# Editing a nanobody against a peptidyl-prolyl cis-trans isomerase

Target, a peptidyl-prolyl cis-trans isomerase or one domain of it: MSLELKAQKGDTVSVHYIGKFPGGKIFDTSMEKEAKSAGLYNAAREYRPLMVVLGTGKVIQGFDEALMGMKVNEEKEVVIPPEKAYGRSGTHPMAGKTLQFKLRVTNIKRP

Starting binder, a nanobody of 113 residues: QVQLVESGGGLVQPGRSLRLSCAASGYTISGTIAAWYRQAPGKQRELVASISNNDATYYADSVKGRFTISRDNGKNTVYLQMNSLKPEDTAVYYCNVGYLGYWGQGTQVTVSS

Backbone model:
């Protein structure tokens, strides 16, 4: 029997993601090929998995919650409502938006 | 690992200026969004200023004309220039960077005579 790591509070998770609005427009990705295809490529940007320390409140709530319990190489698609992102209303450029993410965990580092 | 370090806060007299900096590491700020929020004692955190991926800016009514958000992509740093400071601007100021909304640890600004 093997113990399979599942991401939990305090873990550093490496994750590739594609962030989309409803309707499919990609607004951000960690992957170079996807960024080029979406017209988002930035030559100054290093395209690699994003490292996130879970449960520290450092990213939008819905993204943090989506990573909890994920395993290395697991892929997940999530829909994050505005109240778990930038709020239902307000003046932030992302306020009122539902966000869709395709996620793939590439590594989990437990302290 | 993504880290955001705010600096530039302090104690100042009304009418003076401060410039806050939010230096990012492990995350590239060019082509993304950023914002400054503040939280005064006993109040909810509020949006102060934001800058879009194409450098369009927004300001809360309470700071319009006094505060300017900007970024320096070469230094990977977001700024908040705060002019004509008032006691009502006293708060902990937080930067928030990227579409995933990374938060810094905050820097205290106190405006008092």
């Amino acid at each position: 029997m093997s113990l399979e790591l599942k991401a939990q509070k305090g873990d550093t998770v490496s994750v590739h993601y594609i962030g989309k609005f409803p309707g499919g427009k990609i607004f951000d990705t960690s992957m170079e090929k996807e960024a080029k295809s979406a017209g988002l490529y930035n030559a100054a940007r290093e395209y690699r998995p994003l490292m996130v320390v879970l449960g520290t409140g450092k990213v939008i709530q819905g993204f943090d919650e989506a990573l909890m319990g994920m395993k290395v190489n697991e892929e997940k698609e999530v829909v994050i409502p505005p109240e778990k992102a930038y709020g239902r209303s307000g003046t932030h450029p992302m306020a009122g938006k539902t966000l869709q993410f395709k996620l793939r965990v590439t590594n989990i580092k437990r302290p | 690992q993504v880290q955001l370090v705010e600096s530039g806060g302090g104690l100042v007299q009304p009418g003076r200026s401060l410039r806050l900096s939010c230096a990012a590491s492990g995350y590239t700020i060019s082509g993304t969004i950023a914002a400054w929020y503040r939280q005064a004692p006993g109040k909810q955190r509020e949006l102060v200023a934001s800058i879009s991926n194409n450098d369009a800016t927004y300001y809360a009514d309470s700071v319009k004309g006094r505060f300017t958000i900007s970024r320096d992509n070469g230094k990977n740093t977001v700024y908040l220039q705060m002019n004509s400071l008032k006691p009502e601007d006293t708060a902990v100021y937080y930067c928030n960077v990227g579409y995933l909304g990374y938060w810094g640890q905050g820097t205290q600004v106190t405006v008092s005579s």

## The site

The nanobody met the target mainly through CDR3, its third binding loop. Binder Leu100 sat among the target's Tyr17, Leu50, Phe63 and Phe101, flanked by binder Tyr99 and Tyr102. The backbone from binder Gly98 to Trp103 formed hydrogen bonds with target Lys58, Ile60 and Tyr86. CDR1 reached the target loop around Asn42, while CDR1, CDR2 and framework residues covered the target loop from Thr91 to Met94.

Residues are numbered sequentially along each chain, not by an antibody convention. All structures and binding effects described here were computed, and none was measured in a laboratory. Each mutant was compared with the baseline, the best design up to that point.

## Gly101Tyr

With Gly101Tyr in CDR3, predicted binding was far weaker than for the starting design. The glycine had hydrogen-bonded through its backbone to target Tyr86, but the mutant could not be placed reliably on the target. Glycine fits tight spaces and adopts backbone angles that other residues disfavor, and either property may have mattered here. The edit was dropped.

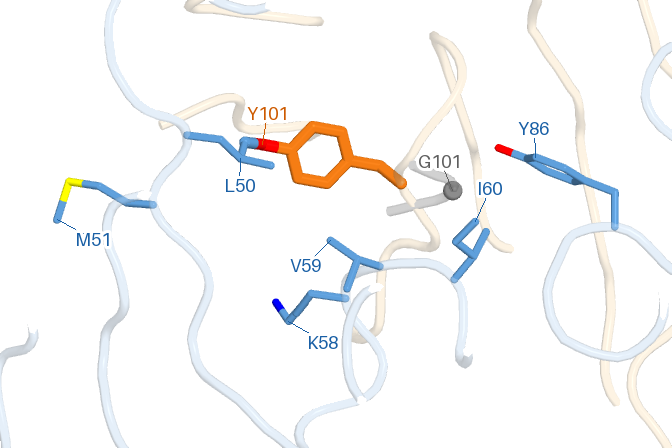
Gly101Tyr, with the old residue in gray, the new side chain in orange and target residues, including Lys58, Ile60 and Tyr86, in blue. Each close-up shows one of several predicted models, with close polar atoms joined by dashes; only those that persist from model to model count as bonds in the text.

## Gly101Met

Gly101Met put a flexible side chain at the same position, and predicted binding was reduced. The backbone bond to target Tyr86 survived, and binder Gln1 gained a contact with target Val53. The backbone bond with target Lys58, however, moved from binder Trp103 to Tyr102, suggesting that the loop had shifted unfavorably to accommodate methionine. The baseline kept its glycine.

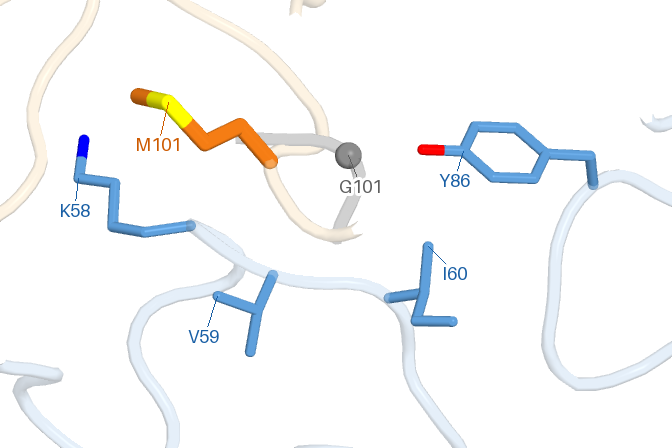
Gly101Met beside target Lys58, Val59, Ile60 and Tyr86.

## Tyr102Lys

The CDR3 mutant Tyr102Lys was predicted to bind much more weakly and was discarded. The tyrosine had rested against target Leu50, Lys58 and Val59 and hydrogen-bonded to the backbone of target Met51. No dependable binding geometry emerged for lysine. Replacing a ring with a flexible, positively charged chain may have been costly beside hydrophobic residues and the target's own lysine.

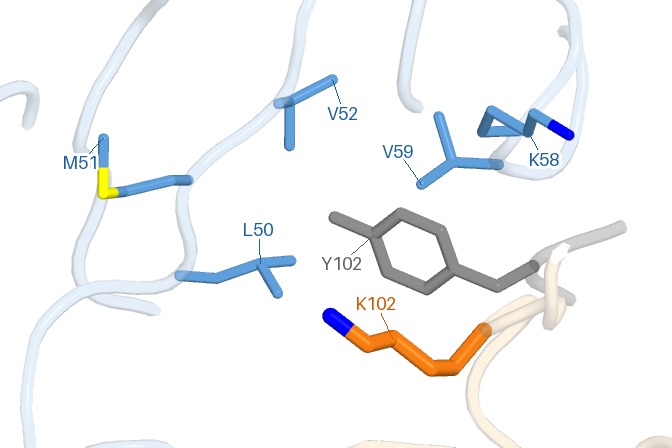
Tyr102Lys with target Leu50, Met51, Lys58 and Val59.

## Gly101Leu

Predicted binding was weaker with Gly101Leu, so this CDR3 edit was not kept. Like methionine, leucine preserved the backbone bond to target Tyr86, while the bond with target Lys58 passed from binder Trp103 to Tyr102. Binder Ile33 also lost contact with target His92. The repeated shift suggested that a side chain here disturbed how the loop sat.

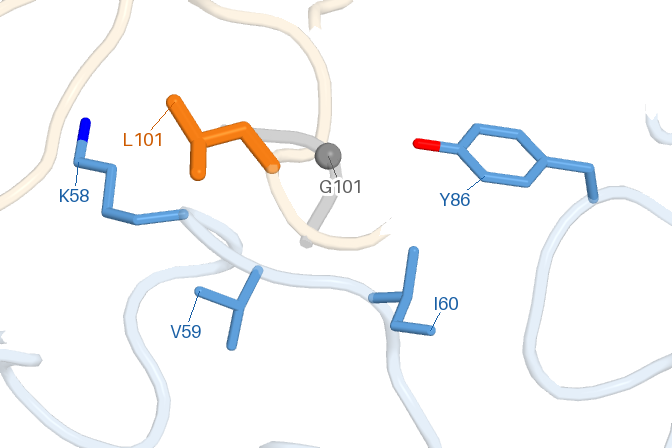
Gly101Leu near target Lys58, Val59, Ile60 and Tyr86.

## Tyr99Phe

Tyr99Phe removed a hydroxyl group from CDR3 and left predicted binding essentially unchanged. Either ring lay against target Phe27, Asp28 and Met94, and the hydrogen bond to target Tyr86 persisted because it came from the backbone. The hydroxyl therefore appeared to contribute little. With nothing gained, tyrosine stayed in the baseline.

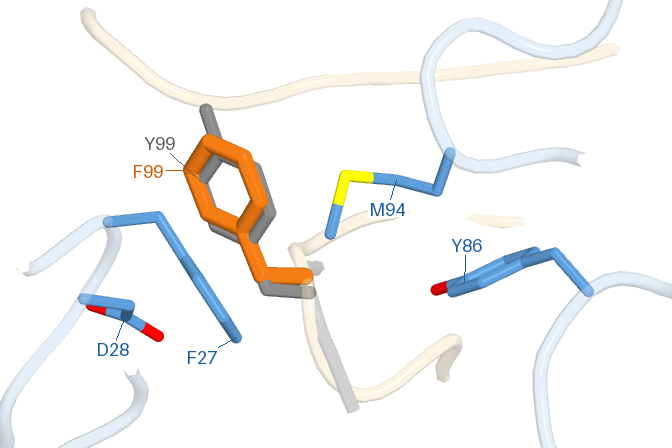
Tyr99Phe with target Phe27, Asp28, Tyr86 and Met94.

## Leu100Phe

Enlarging a central CDR3 side chain with Leu100Phe greatly reduced predicted binding. Leucine had nestled among target Tyr17, Leu50, Phe63 and Phe101, with a backbone hydrogen bond to target Ile60. The mutant's position on the target was uncertain. Although phenylalanine is also hydrophobic, its broad, rigid ring probably did not fit a pocket that suited a smaller, branched chain. Leucine was retained.

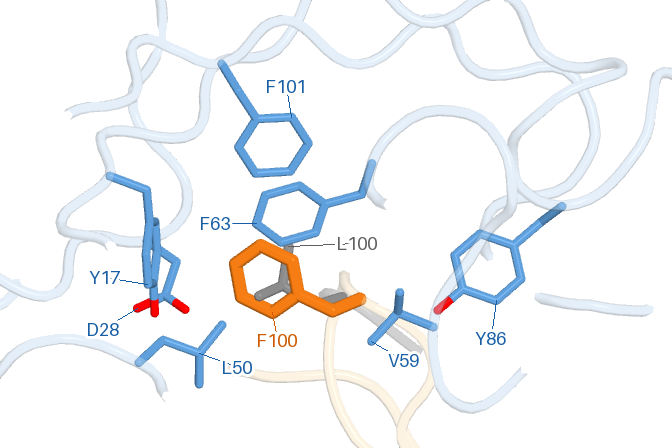
Leu100Phe among target Tyr17, Leu50, Phe63 and Phe101.

## Gly101Ala

Gly101Ala added a methyl group to CDR3, and the mutant was predicted to bind far more weakly. It yielded no trustworthy complex, so the fate of the backbone bond to target Tyr86 was unknown. Size alone could not explain why alanine fared worse than methionine or leucine. A need for glycine's backbone freedom would fit all these losses, though not their order. The edit was rejected.

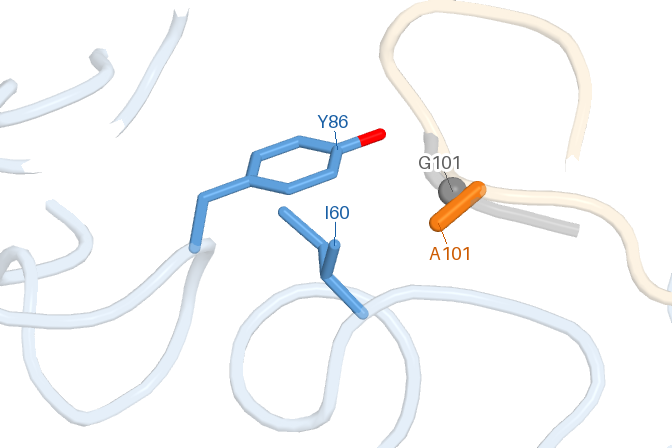
Gly101Ala beside target Ile60 and Tyr86.

## Gly101Phe

For Gly101Phe, predicted binding fell far below that of the baseline, which stayed as it was. Where glycine had bonded to target Tyr86, no contacts could be assigned with confidence. Because phenylalanine behaved like tyrosine at this CDR3 position, the hydroxyl was unlikely to have caused the earlier loss. Removal of glycine was the common factor.

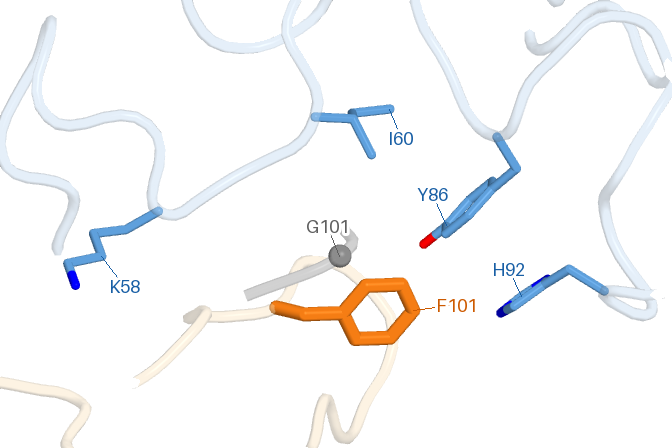
Gly101Phe with target Lys58, Ile60, Tyr86 and His92.

## Ser30Gly

In CDR1, Ser30Gly reduced predicted binding. Serine had hydrogen-bonded to target Asn42 through both its backbone and its side chain, whereas glycine kept only the backbone interaction. A small hydroxyl is a good partner for an asparagine amide, and its removal was the likely cause, perhaps along with added loop flexibility. Serine was kept.

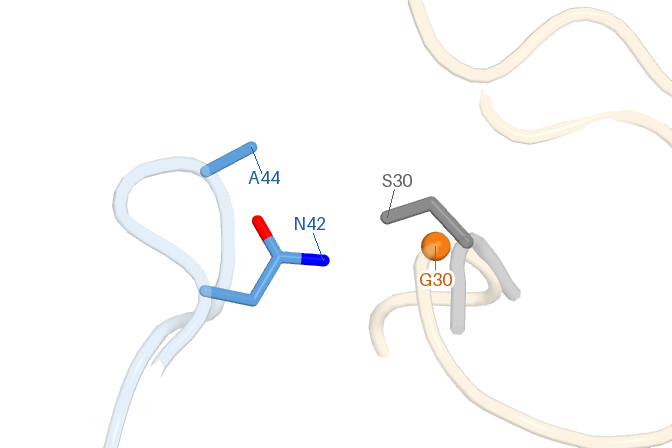
Ser30Gly near target Asn42 and Ala44.

## Ile33Met

The CDR1 edit Ile33Met made predicted binding much weaker and was set aside. Isoleucine had touched target His92 and Met94, but the mutant found no well-defined place on the target. Both side chains are hydrophobic and similar in volume, so isoleucine's compact, branched shape may have been what counted.

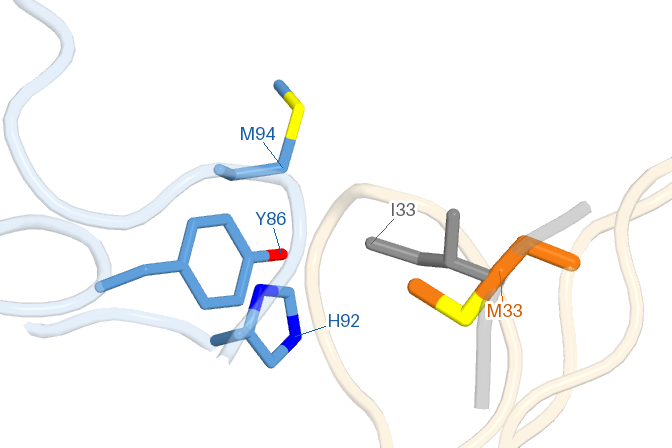
Ile33Met with target Tyr86, His92 and Met94.

## Ile33Phe

Ile33Phe brought an aromatic ring to the same CDR1 position, and predicted binding was sharply reduced. In principle a ring could stack on target His92, which isoleucine had contacted, but the modelled complex was too uncertain to show any such pairing. The ring may have crowded the target loop or the binder's own neighboring residues. The baseline was unchanged.

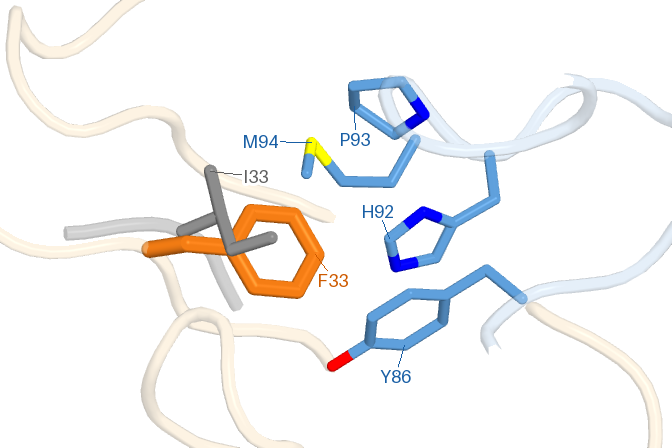
Ile33Phe beside target Tyr86, His92, Pro93 and Met94.

## Ile33Tyr

The Ile33Tyr mutant was predicted to bind far more weakly than the baseline. Tyrosine offered a hydroxyl for hydrogen bonding, yet no reliable interface replaced isoleucine's contacts with target His92 and Met94. All three replacements reached farther than isoleucine and lacked its branch next to the backbone, consistent with a preference for that shape. Isoleucine remained.

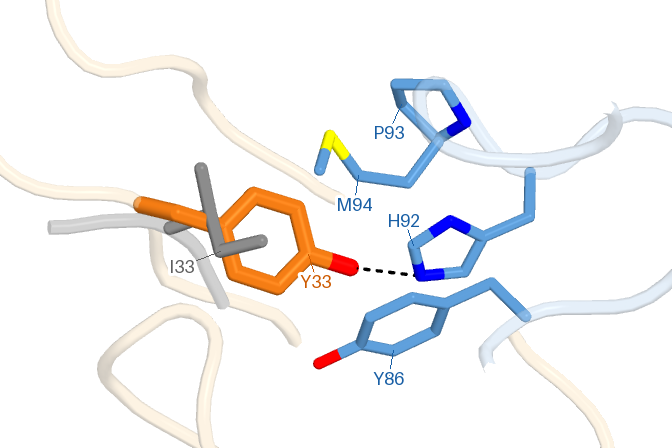
Ile33Tyr near target Tyr86, His92, Pro93 and Met94.

## Gly98Leu

A large drop in predicted binding followed Gly98Leu in CDR3, and the edit was dropped. Like binder Gly101, this glycine had offered its backbone to target Tyr86. The mutant could not be positioned with confidence. Leucine plausibly blocked that close approach or altered the turn carrying binder Tyr99 and Leu100.

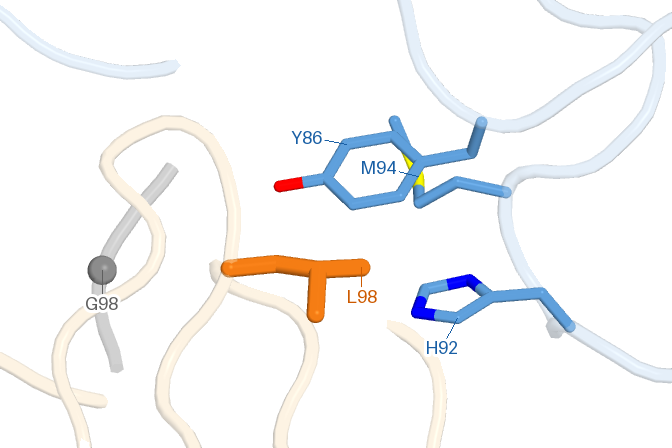
Gly98Leu with target Tyr86, His92 and Met94.

## Leu100Gly

Leu100Gly removed a CDR3 side chain, and predicted binding was far weaker. Glycine could in principle still bond to the backbone of target Ile60, but it had nothing to place among target Tyr17, Leu50, Phe63 and Phe101, and no convincing complex was obtained. Together with Leu100Phe, this suggested a pocket that needed filling but had limited room. Leucine stayed.

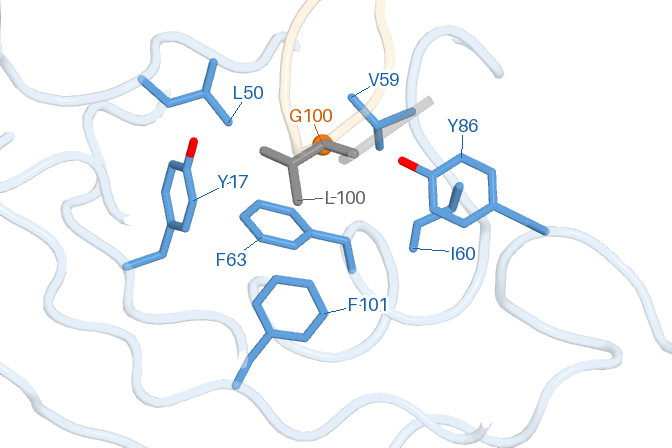
Leu100Gly among target Tyr17, Leu50, Ile60, Phe63 and Phe101.

## Tyr102His

With Tyr102His in CDR3, the nanobody was predicted to bind more tightly, and this mutant became the baseline. Histidine kept the contact with target Leu50 but gave up those with Lys58 and Val59 and the hydrogen bond to Met51. Elsewhere, binder Ile33 lost contact with target His92, and binder Leu47 with target Thr91.

These lost contacts did not explain the gain. One inference that also fits Tyr102Lys is that the position favored a largely uncharged ring, with the smaller ring sitting more comfortably.

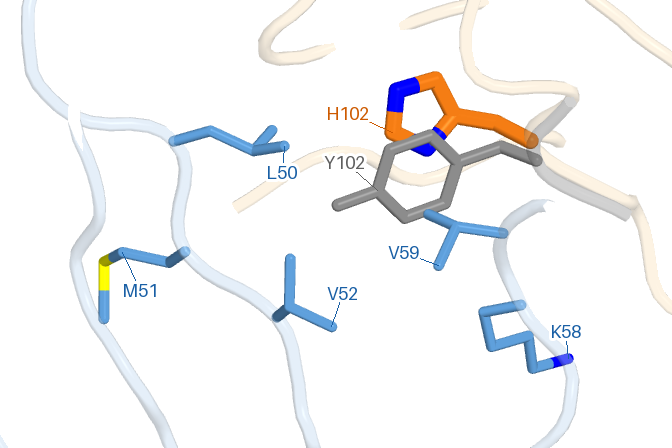
Tyr102His beside target Leu50, Met51, Lys58 and Val59.

## Tyr58Thr

Tyr58Thr, made in CDR2 of the baseline carrying His102, improved predicted binding and was kept. Tyrosine had both touched target Thr91 and hydrogen-bonded to it, while threonine retained only the packing. The shorter side chain may have fitted this loop more easily, and a hydrogen bond can be worth little when water competes for it. The contacts alone did not account for the improvement.

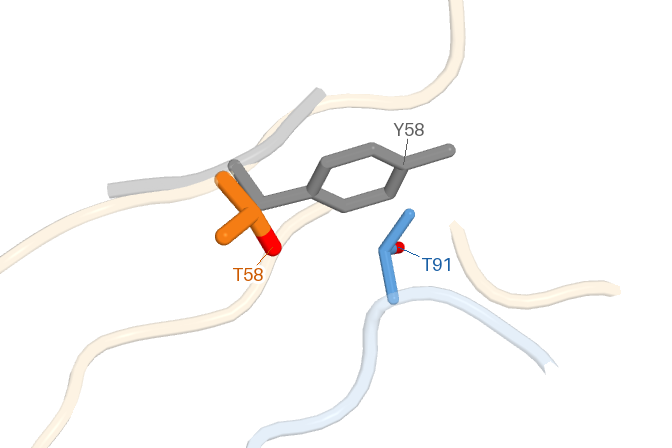
Tyr58Thr next to target Thr91.

## The final design: Tyr58Thr/Tyr102His

The best design overall carried Tyr58Thr/Tyr102His. Its predicted binding was far stronger than that of the starting nanobody, and its interface was modelled with confidence.

Final sequence: QVQLVESGGGLVQPGRSLRLSCAASGYTISGTIAAWYRQAPGKQRELVASISNNDATTYADSVKGRFTISRDNGKNTVYLQMNSLKPEDTAVYYCNVGYLGHWGQGTQVTVSS

In this complex, binder His102 lay against both Leu50 and Val59 of the target. Binder Leu100 remained in its pocket and also touched target Val59. Binder Thr28 rested on target Ala44 and Arg45 and hydrogen-bonded to the Ala44 backbone.

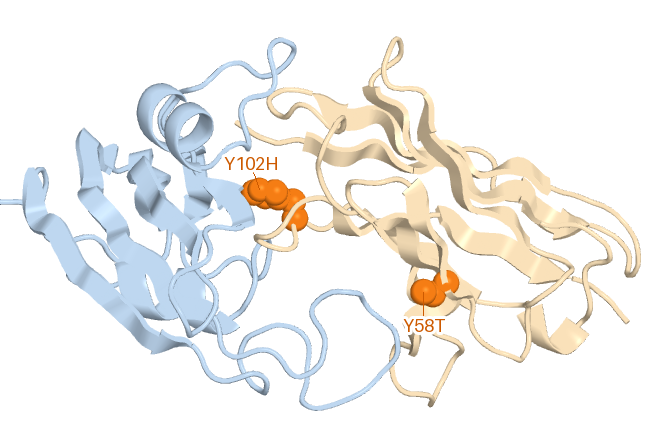
The whole final complex, with the target in pale blue, the binder in pale orange and the Tyr58Thr/Tyr102His side chains as orange spheres.

## What this target wants from a binder

The predictions favor an interface built around CDR3. Binder position 100 needs a medium-sized hydrophobic side chain, here leucine, for the pocket of target Tyr17, Leu50, Phe63 and Phe101. Binder positions 98 and 101 favor glycines, whose backbones bond to target Tyr86. Binder position 99 accepts either tyrosine or phenylalanine, and position 102 prefers histidine to tyrosine beside target Leu50.

Outside CDR3, the predictions favor compact binder side chains: Ser30 to hydrogen-bond with target Asn42, Ile33 against target Met94, and Thr58 against target Thr91.

They argue against adding side chains at binder positions 98 and 101, emptying or overfilling the pocket at 100, placing lysine at 102, using longer or aromatic residues at 33, and removing the hydroxyl at 30. Fit appears to matter more than extra contacts, since both retained edits gave up a hydrogen bond and still improved predicted binding.